The target is the phage head-tail joining protein from Sphingomonas.

Target sequence: MTVSAGELRHRIDIVRSAKTPTGRGGFTETVATIAGNVAAKVEGLTGTEAVKEKVLRGVRVYRLTIRWRPGILTSDRISYSGDPEPLNIRSAVDLDGRRRWLVIHADTEA

Starting binder sequence: MSEKERRNLEIRLIILADRLKTFRWMFAEGEDDEDEESGERNRRQFIRILKQFARNLKKLARLEE

This is the structural model for those sequences.
Amino acid sequence: MTVSAGELRHRIDIVRSAKTPTGRGGFTETVATIAGNVAAKVEGLTGTEAVKEKVLRGVRVYRLTIRWRPGILTSDRISYSGDPEPLNIRSAVDLDGRRRWLVIHADTEA
Amino acid sequence: MSEKERRNLEIRLIILADRLKTFRWMFAEGEDDEDEESGERNRRQFIRILKQFARNLKKLARLEE
């Protein structure tokens, strides 16, 4: 499988949440941008007939392709302007082991 | 087992199926990797993903019992 830079037509942010104790028994959630304005190819995966009909009503699943980079955790989330909900990362895989492309699968299931 | 666990397994199966499609061209047009190590790495990865798919499918089947 090949990817060209011209296919990276969208921009995404990769964000990480941390909970900080308030000192009163609660937590304050802080969100840091790990990588901002990242060029990405964004493809929806919810087009199969069996999936649409029976299983994933209301959940959107995406394949996102970016230039390879280290440091992305499966606990991170993606902000993508084409979807109002945060995308929860399920995996991030070096496409062919050559550290050129990173393929991320993410979805809107909380 | 919860409905959330079932949905998570199904999402995982969708993602694994998507990764298996990456290898579709290798079988339809023949093998065209430039060297033997790349071909072997791709075959190992394909088998590993297929095993993951089978494990998750078995888990889903147990939830339906």

All structures and binding effects described here were predicted by a model, and none is an experimental measurement.

## Step 1: position 8

The first substitution was N to Y at position 8, in the binder's first helix, where the asparagine hydrogen-bonded to the target's R90. Computed binding went down sharply, and the substitution was dropped. The variant could not be placed reliably on the target. A tyrosine ring is probably too long to make the same bond as a short amide.

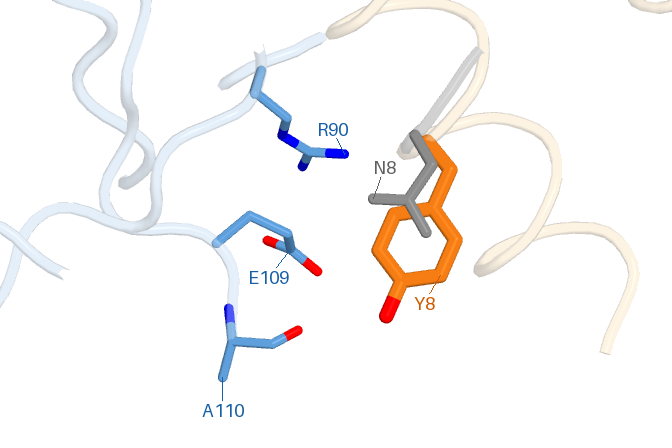
N to Y at position 8 near the target's R90, E109 and A110, with the old side chain gray, the new one orange and target residues blue. Each close-up shows one of several predicted models, with close polar atoms joined by dashes; the text goes by what most predictions agree on, which may be fewer bonds.

## Step 2: position 7

R7, also in the first helix, formed a salt bridge with the target's E109. With R to H at position 7, computed binding fell steeply, so the arginine stayed. No dependable bound arrangement emerged. Histidine is shorter and mostly uncharged at neutral pH, which likely made it a poor partner for the glutamate.

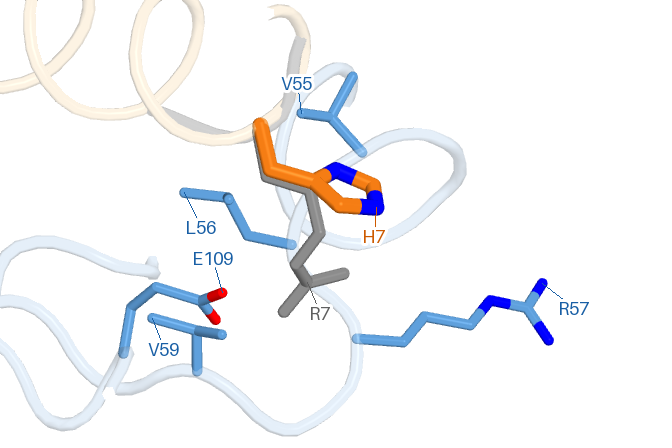
R to H at position 7, with the target's L56, V59 and E109.

## Step 3: position 41

This step changed R to Y at position 41, in the second helix, where the arginine only grazed the target's D96. Computed binding went far down, and the change was discarded. The model gave no convincing complex. So light a contact does not readily explain the loss, though a long, positive side chain may suit the surroundings of an aspartate better than a rigid, neutral ring.

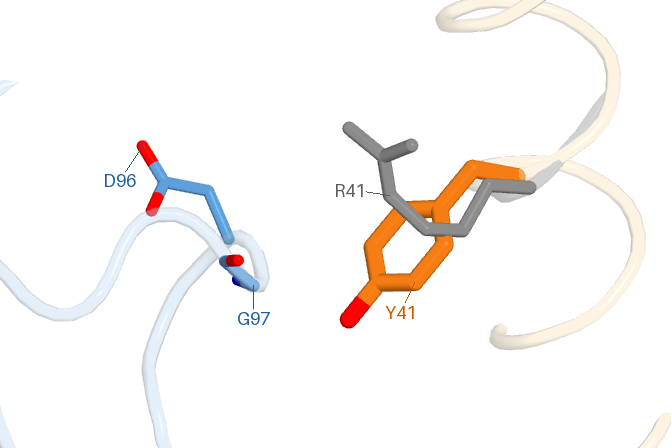
R to Y at position 41, beside the target's D96 and G97.

## Step 4: position 15

The substitution I to L at position 15 altered a first-helix residue that lay against V61, R90 and H105 on the target's strands. A large drop in computed binding followed, and isoleucine was retained. The variant's placement was uncertain. Leucine has the same size but branches farther from the backbone, suggesting that this patch responds to shape as well as hydrophobicity.

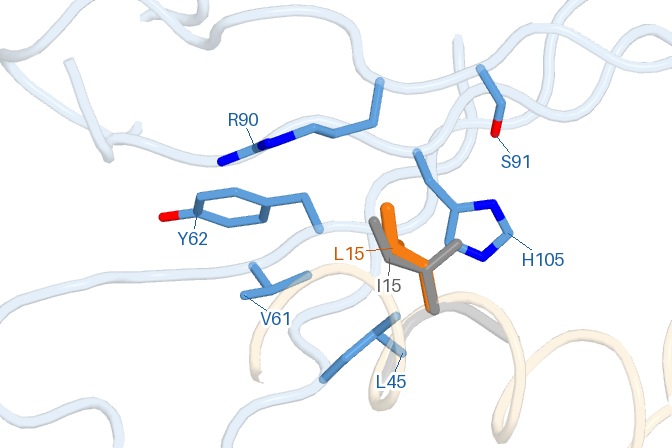
I to L at position 15, with the target's V61, R90 and H105.

## Step 5: position 14

The neighboring I14 lightly brushed the target's L45 and L56. On changing I to N at position 14, computed binding went down heavily, and the working design stayed as it was. No trustworthy pose was found. A polar amide is probably a poor match for these leucines, and asparagine also favors a helix less than isoleucine does.

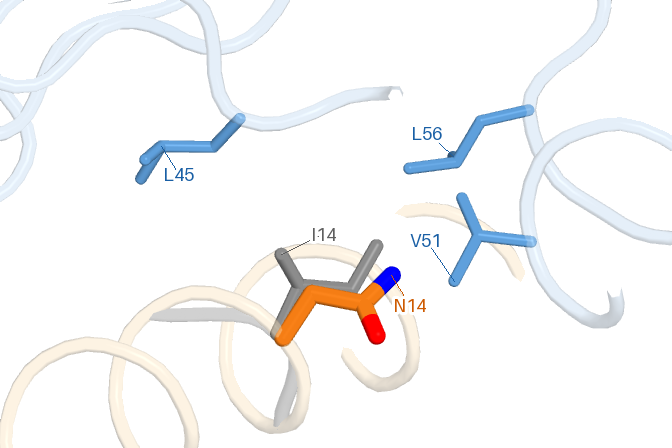
I to N at position 14, near the target's L45, V51 and L56.

## Step 6: position 4

Near the start of the first helix, K4 made a salt bridge with the target's E109 and a hydrogen bond to the backbone of A110. The substitution K to L at position 4 lowered computed binding and was not kept. The model could not settle on a binding mode. Leucine has neither a charge nor a side-chain hydrogen-bond donor, which plausibly left it little to offer the target's acidic end.

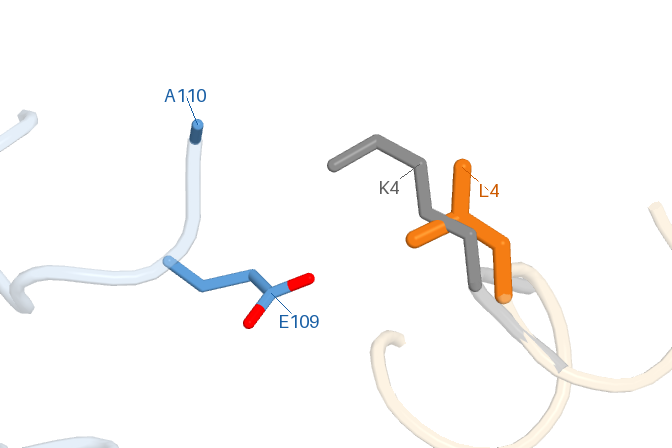
K to L at position 4, with the target's E109 and A110.

## Step 7: position 23

Next came F to Y at position 23, late in the first helix, where the phenylalanine had no persistent contact with the target. Computed binding went up by a large margin, and this variant became the working design.

Y23 rested against the target's L95 and hydrogen-bonded to its backbone. Elsewhere on the binder, R19 gained contact with L95, R41 gained a hydrogen bond to the L95 backbone, and M26 met the target's M1. The added hydroxyl probably gave the ring a specific attachment point, helping both helices settle against this loop.

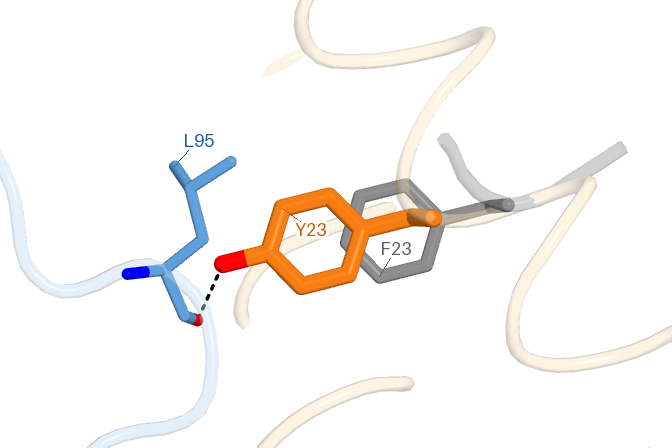
F to Y at position 23, beside the target's L95.

## Step 8: position 22

In the new working design, T22 of the first helix hydrogen-bonded to the target's R63 and leaned on L95. After T to S at position 22, computed binding dropped a long way, so threonine remained. The predicted complex was unreliable. Serine keeps the hydroxyl but lacks the methyl group, which may have been needed both to touch L95 and to aim the hydroxyl at R63.

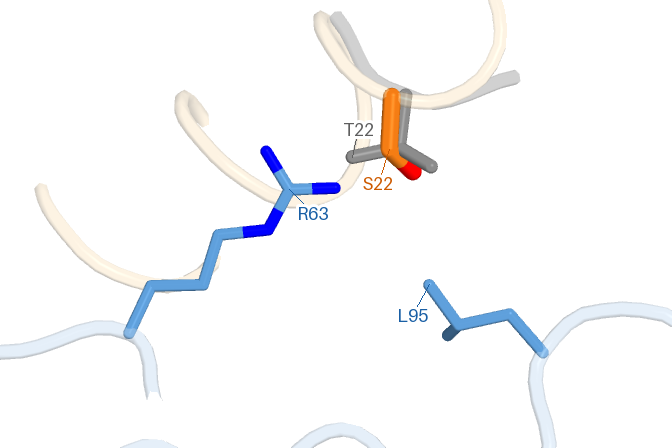
T to S at position 22, with the target's R63 and L95.

## Step 9: position 60

L60, toward the end of the second helix, made no lasting contact with the target. Changing L to F at position 60 sent computed binding down, and the substitution was set aside.

The phenylalanine also stayed clear of the target, but other contacts shifted. Binder residues R19 and T22 lost touch with the target's L95, and R41 lost its bond to that residue's backbone. Meanwhile R19 reached the target's V93, W25 reached M1 and M26 reached D96. The larger ring may have altered how the helices fit together, indirectly loosening their hold on L95.

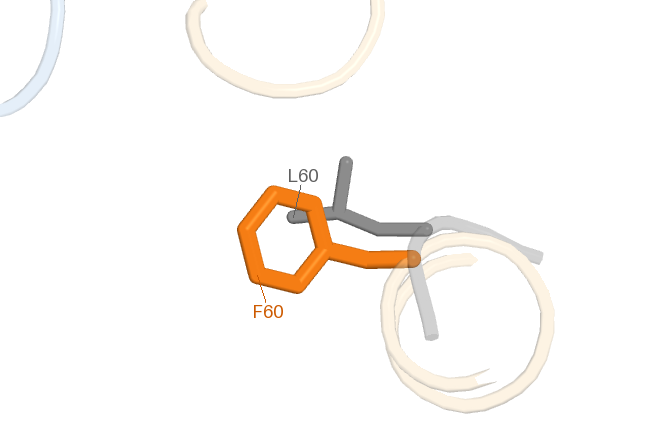
L to F at position 60, with no target residue near enough to be drawn.

## Step 10: position 7

This step tried R to I at position 7, where the arginine lay along the target's E109 and formed a salt bridge with it. Computed binding went down markedly, and R7 was kept. The variant had no well-defined place on the target. Isoleucine, like histidine earlier, lacks arginine's reach and dependable positive charge, so the lost salt bridge is a likely cause in both cases.

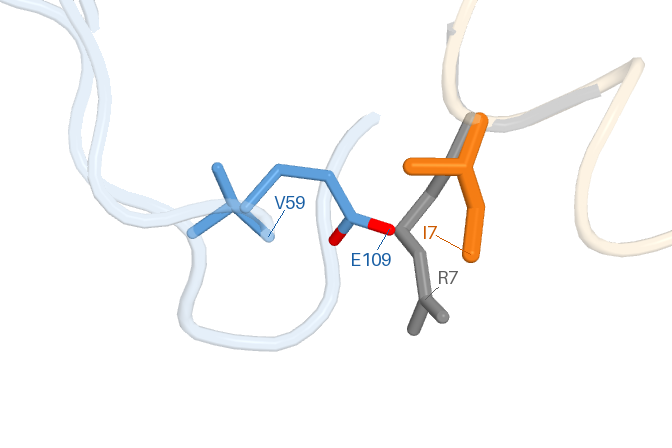
R to I at position 7, with the target's V59 and E109.

## Step 11: position 18

D18, midway along the first helix, sat against the target's L45, R63 and H105, forming a salt bridge with R63 and a hydrogen bond with H105. The substitution D to E at position 18 brought a steep fall in computed binding and was rejected. No credible pose resulted. The charge was unchanged, so the extra methylene probably pushed the carboxylate out of line with its partners.

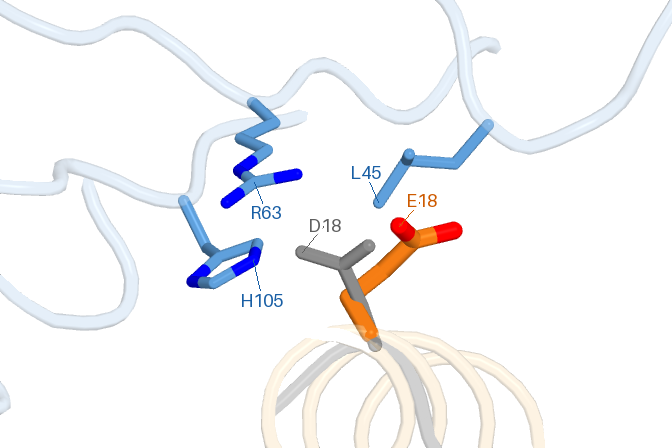
D to E at position 18, among the target's L45, R63 and H105.

## Step 12: position 41

In the working design, R41 now hydrogen-bonded to the backbone of the target's L95 and rested on D96. With R to T at position 41, computed binding went down substantially, and the arginine stayed. The model was unsure where the variant belonged. Threonine is uncharged and probably too short to reach the loop backbone from the second helix.

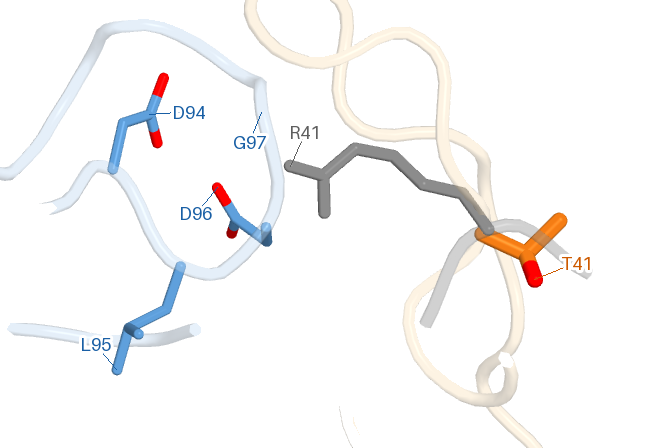
R to T at position 41, near the target's D94, L95 and D96.

## Step 13: position 41

The same arginine, with its contacts to the target's L95 and D96, was changed again, this time R to E at position 41. Computed binding fell far below that of the working design, which was retained. Again there was no reliable complex. Glutamate cannot donate a hydrogen bond to the backbone and may be repelled by the target's D94 and D96. Together, the tyrosine, threonine and glutamate variants suggested a preference for a long, positively charged donor.

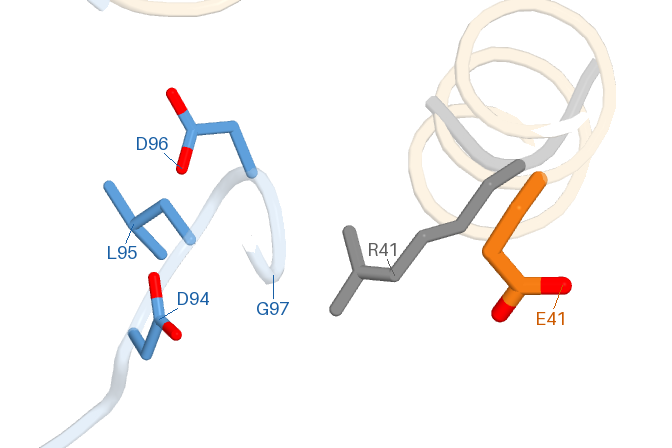
R to E at position 41, near the target's D94, L95 and D96.

## Step 14: position 3

E3, at the beginning of the first helix, had no regular partner on the target. Reversing its charge, E to R at position 3, left computed binding essentially level, and the substitution was not carried forward. The arginine found no regular partner either. A salt bridge appeared elsewhere, between the binder's E34 and the target's R98, without evident benefit. Position 3 probably tolerated the change because it lay outside the interface.

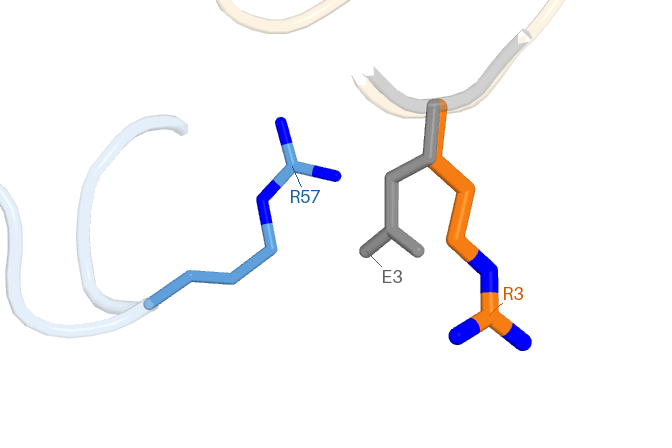
E to R at position 3, with the target's R57.

## Step 15: position 42

The substitution N to F at position 42 replaced a second-helix residue that only skimmed the target's L95 and D96. Computed binding went down a great deal, so asparagine remained.

F42 pressed against the target's D96, as did M26, while the binder's R7 gained contact with V59 and E34 paired with R98. However, R41 lost both its L95 backbone bond and its contact with D96, and R19 came away from L95. The bulky ring likely crowded its arginine neighbor off the loop, a cost the new contacts did not repay.

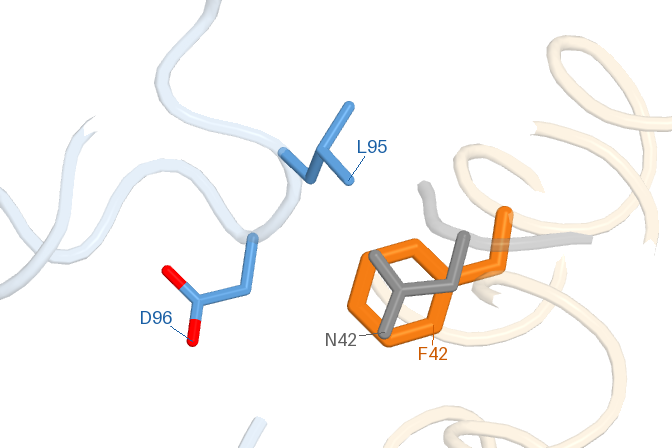
N to F at position 42, beside the target's L95 and D96.

## Step 16: position 15

Here the substitution was I to V at position 15, where isoleucine still lay against the target's V61, R90 and H105. The result was a large decrease in computed binding, and I15 was kept.

Valine held no consistent contact with the target. The binder's I11 also lost V61, I14 lost L45 and R19 lost L95. Valine branches like isoleucine but is a carbon smaller, and probably could not fill the site. Since leucine had also fared badly, both size and branching appeared to matter.

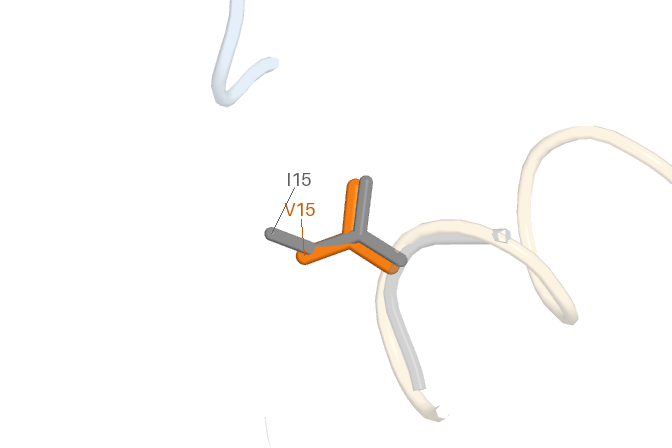
I to V at position 15, with no target residue within drawing range.

## Step 17: position 38

S38, early in the second helix, hydrogen-bonded to the target's R98. With S to L at position 38, computed binding went up, and the variant became the working design.

L38 lay against the target's G97 and R98. The binder's M26 gained contact with D96, the backbone of E31 hydrogen-bonded to R98, and N42 hydrogen-bonded to the D96 backbone, although R41 no longer rested on D96. Leucine probably covered the glycine and the nonpolar stem of the arginine better than serine could, while E31 supplied another polar partner for R98.

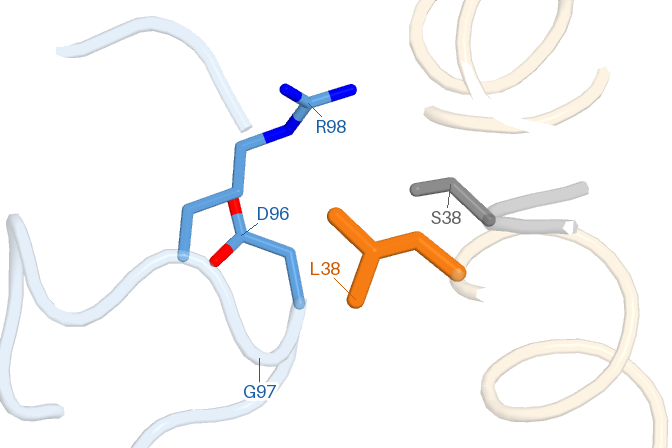
S to L at position 38, with the target's D96, G97 and R98.

## The resulting design

The best design overall carried F to Y at position 23 and S to L at position 38. Its computed binding was far above that of the starting binder, and its interface was predicted with confidence.

Final binder sequence: MSEKERRNLEIRLIILADRLKTYRWMFAEGEDDEDEELGERNRRQFIRILKQFARNLKKLARLEE

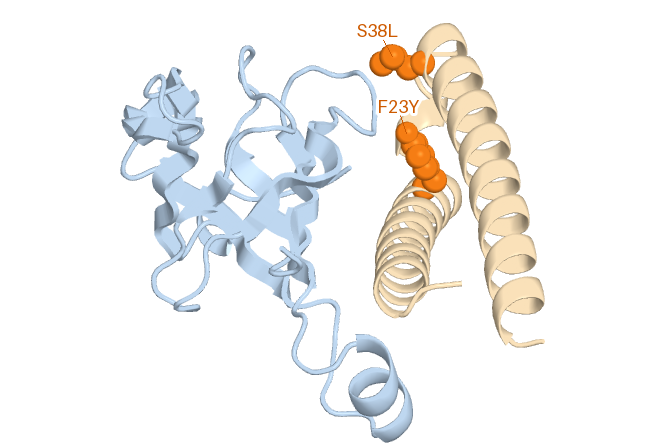
The whole final complex, with the target pale blue, the binder pale orange and the side chains that differ from the start shown as orange spheres.

## What the predictions favor

Along the binder's first helix, the predictions favored a closely fitted hydrophobic strip. I11, I14 and I15 covered the target's L45, L56, V59 and V61, with isoleucine preferred over leucine and valine at position 15. Polar partners flanked this strip: K4 and R7 at the target's E109 and A110, the small amide of N8 at R90, the short acid of D18 at R63 and H105, and T22 at R63, with its methyl group retained. Position 11 was never varied, so its role rests on contacts alone.

Both gains in computed binding came at the target's loop from D94 to R98. There the predictions favored a hydroxyl-bearing ring at binder position 23 for L95, leucine at 38 against G97 and R98, arginine at 41 for the loop backbone, and a small polar residue at 42.

The predictions argued against removing positive charge at binder positions 4, 7 or 41, making position 14 polar, or putting bulky rings at 8 or 42. Even conservative changes at 15, 18 and 22 were costly, and added bulk at 60 disturbed the interface from a distance. Many of these variants lacked a reliable pose, so the reasons for their losses remain inferences.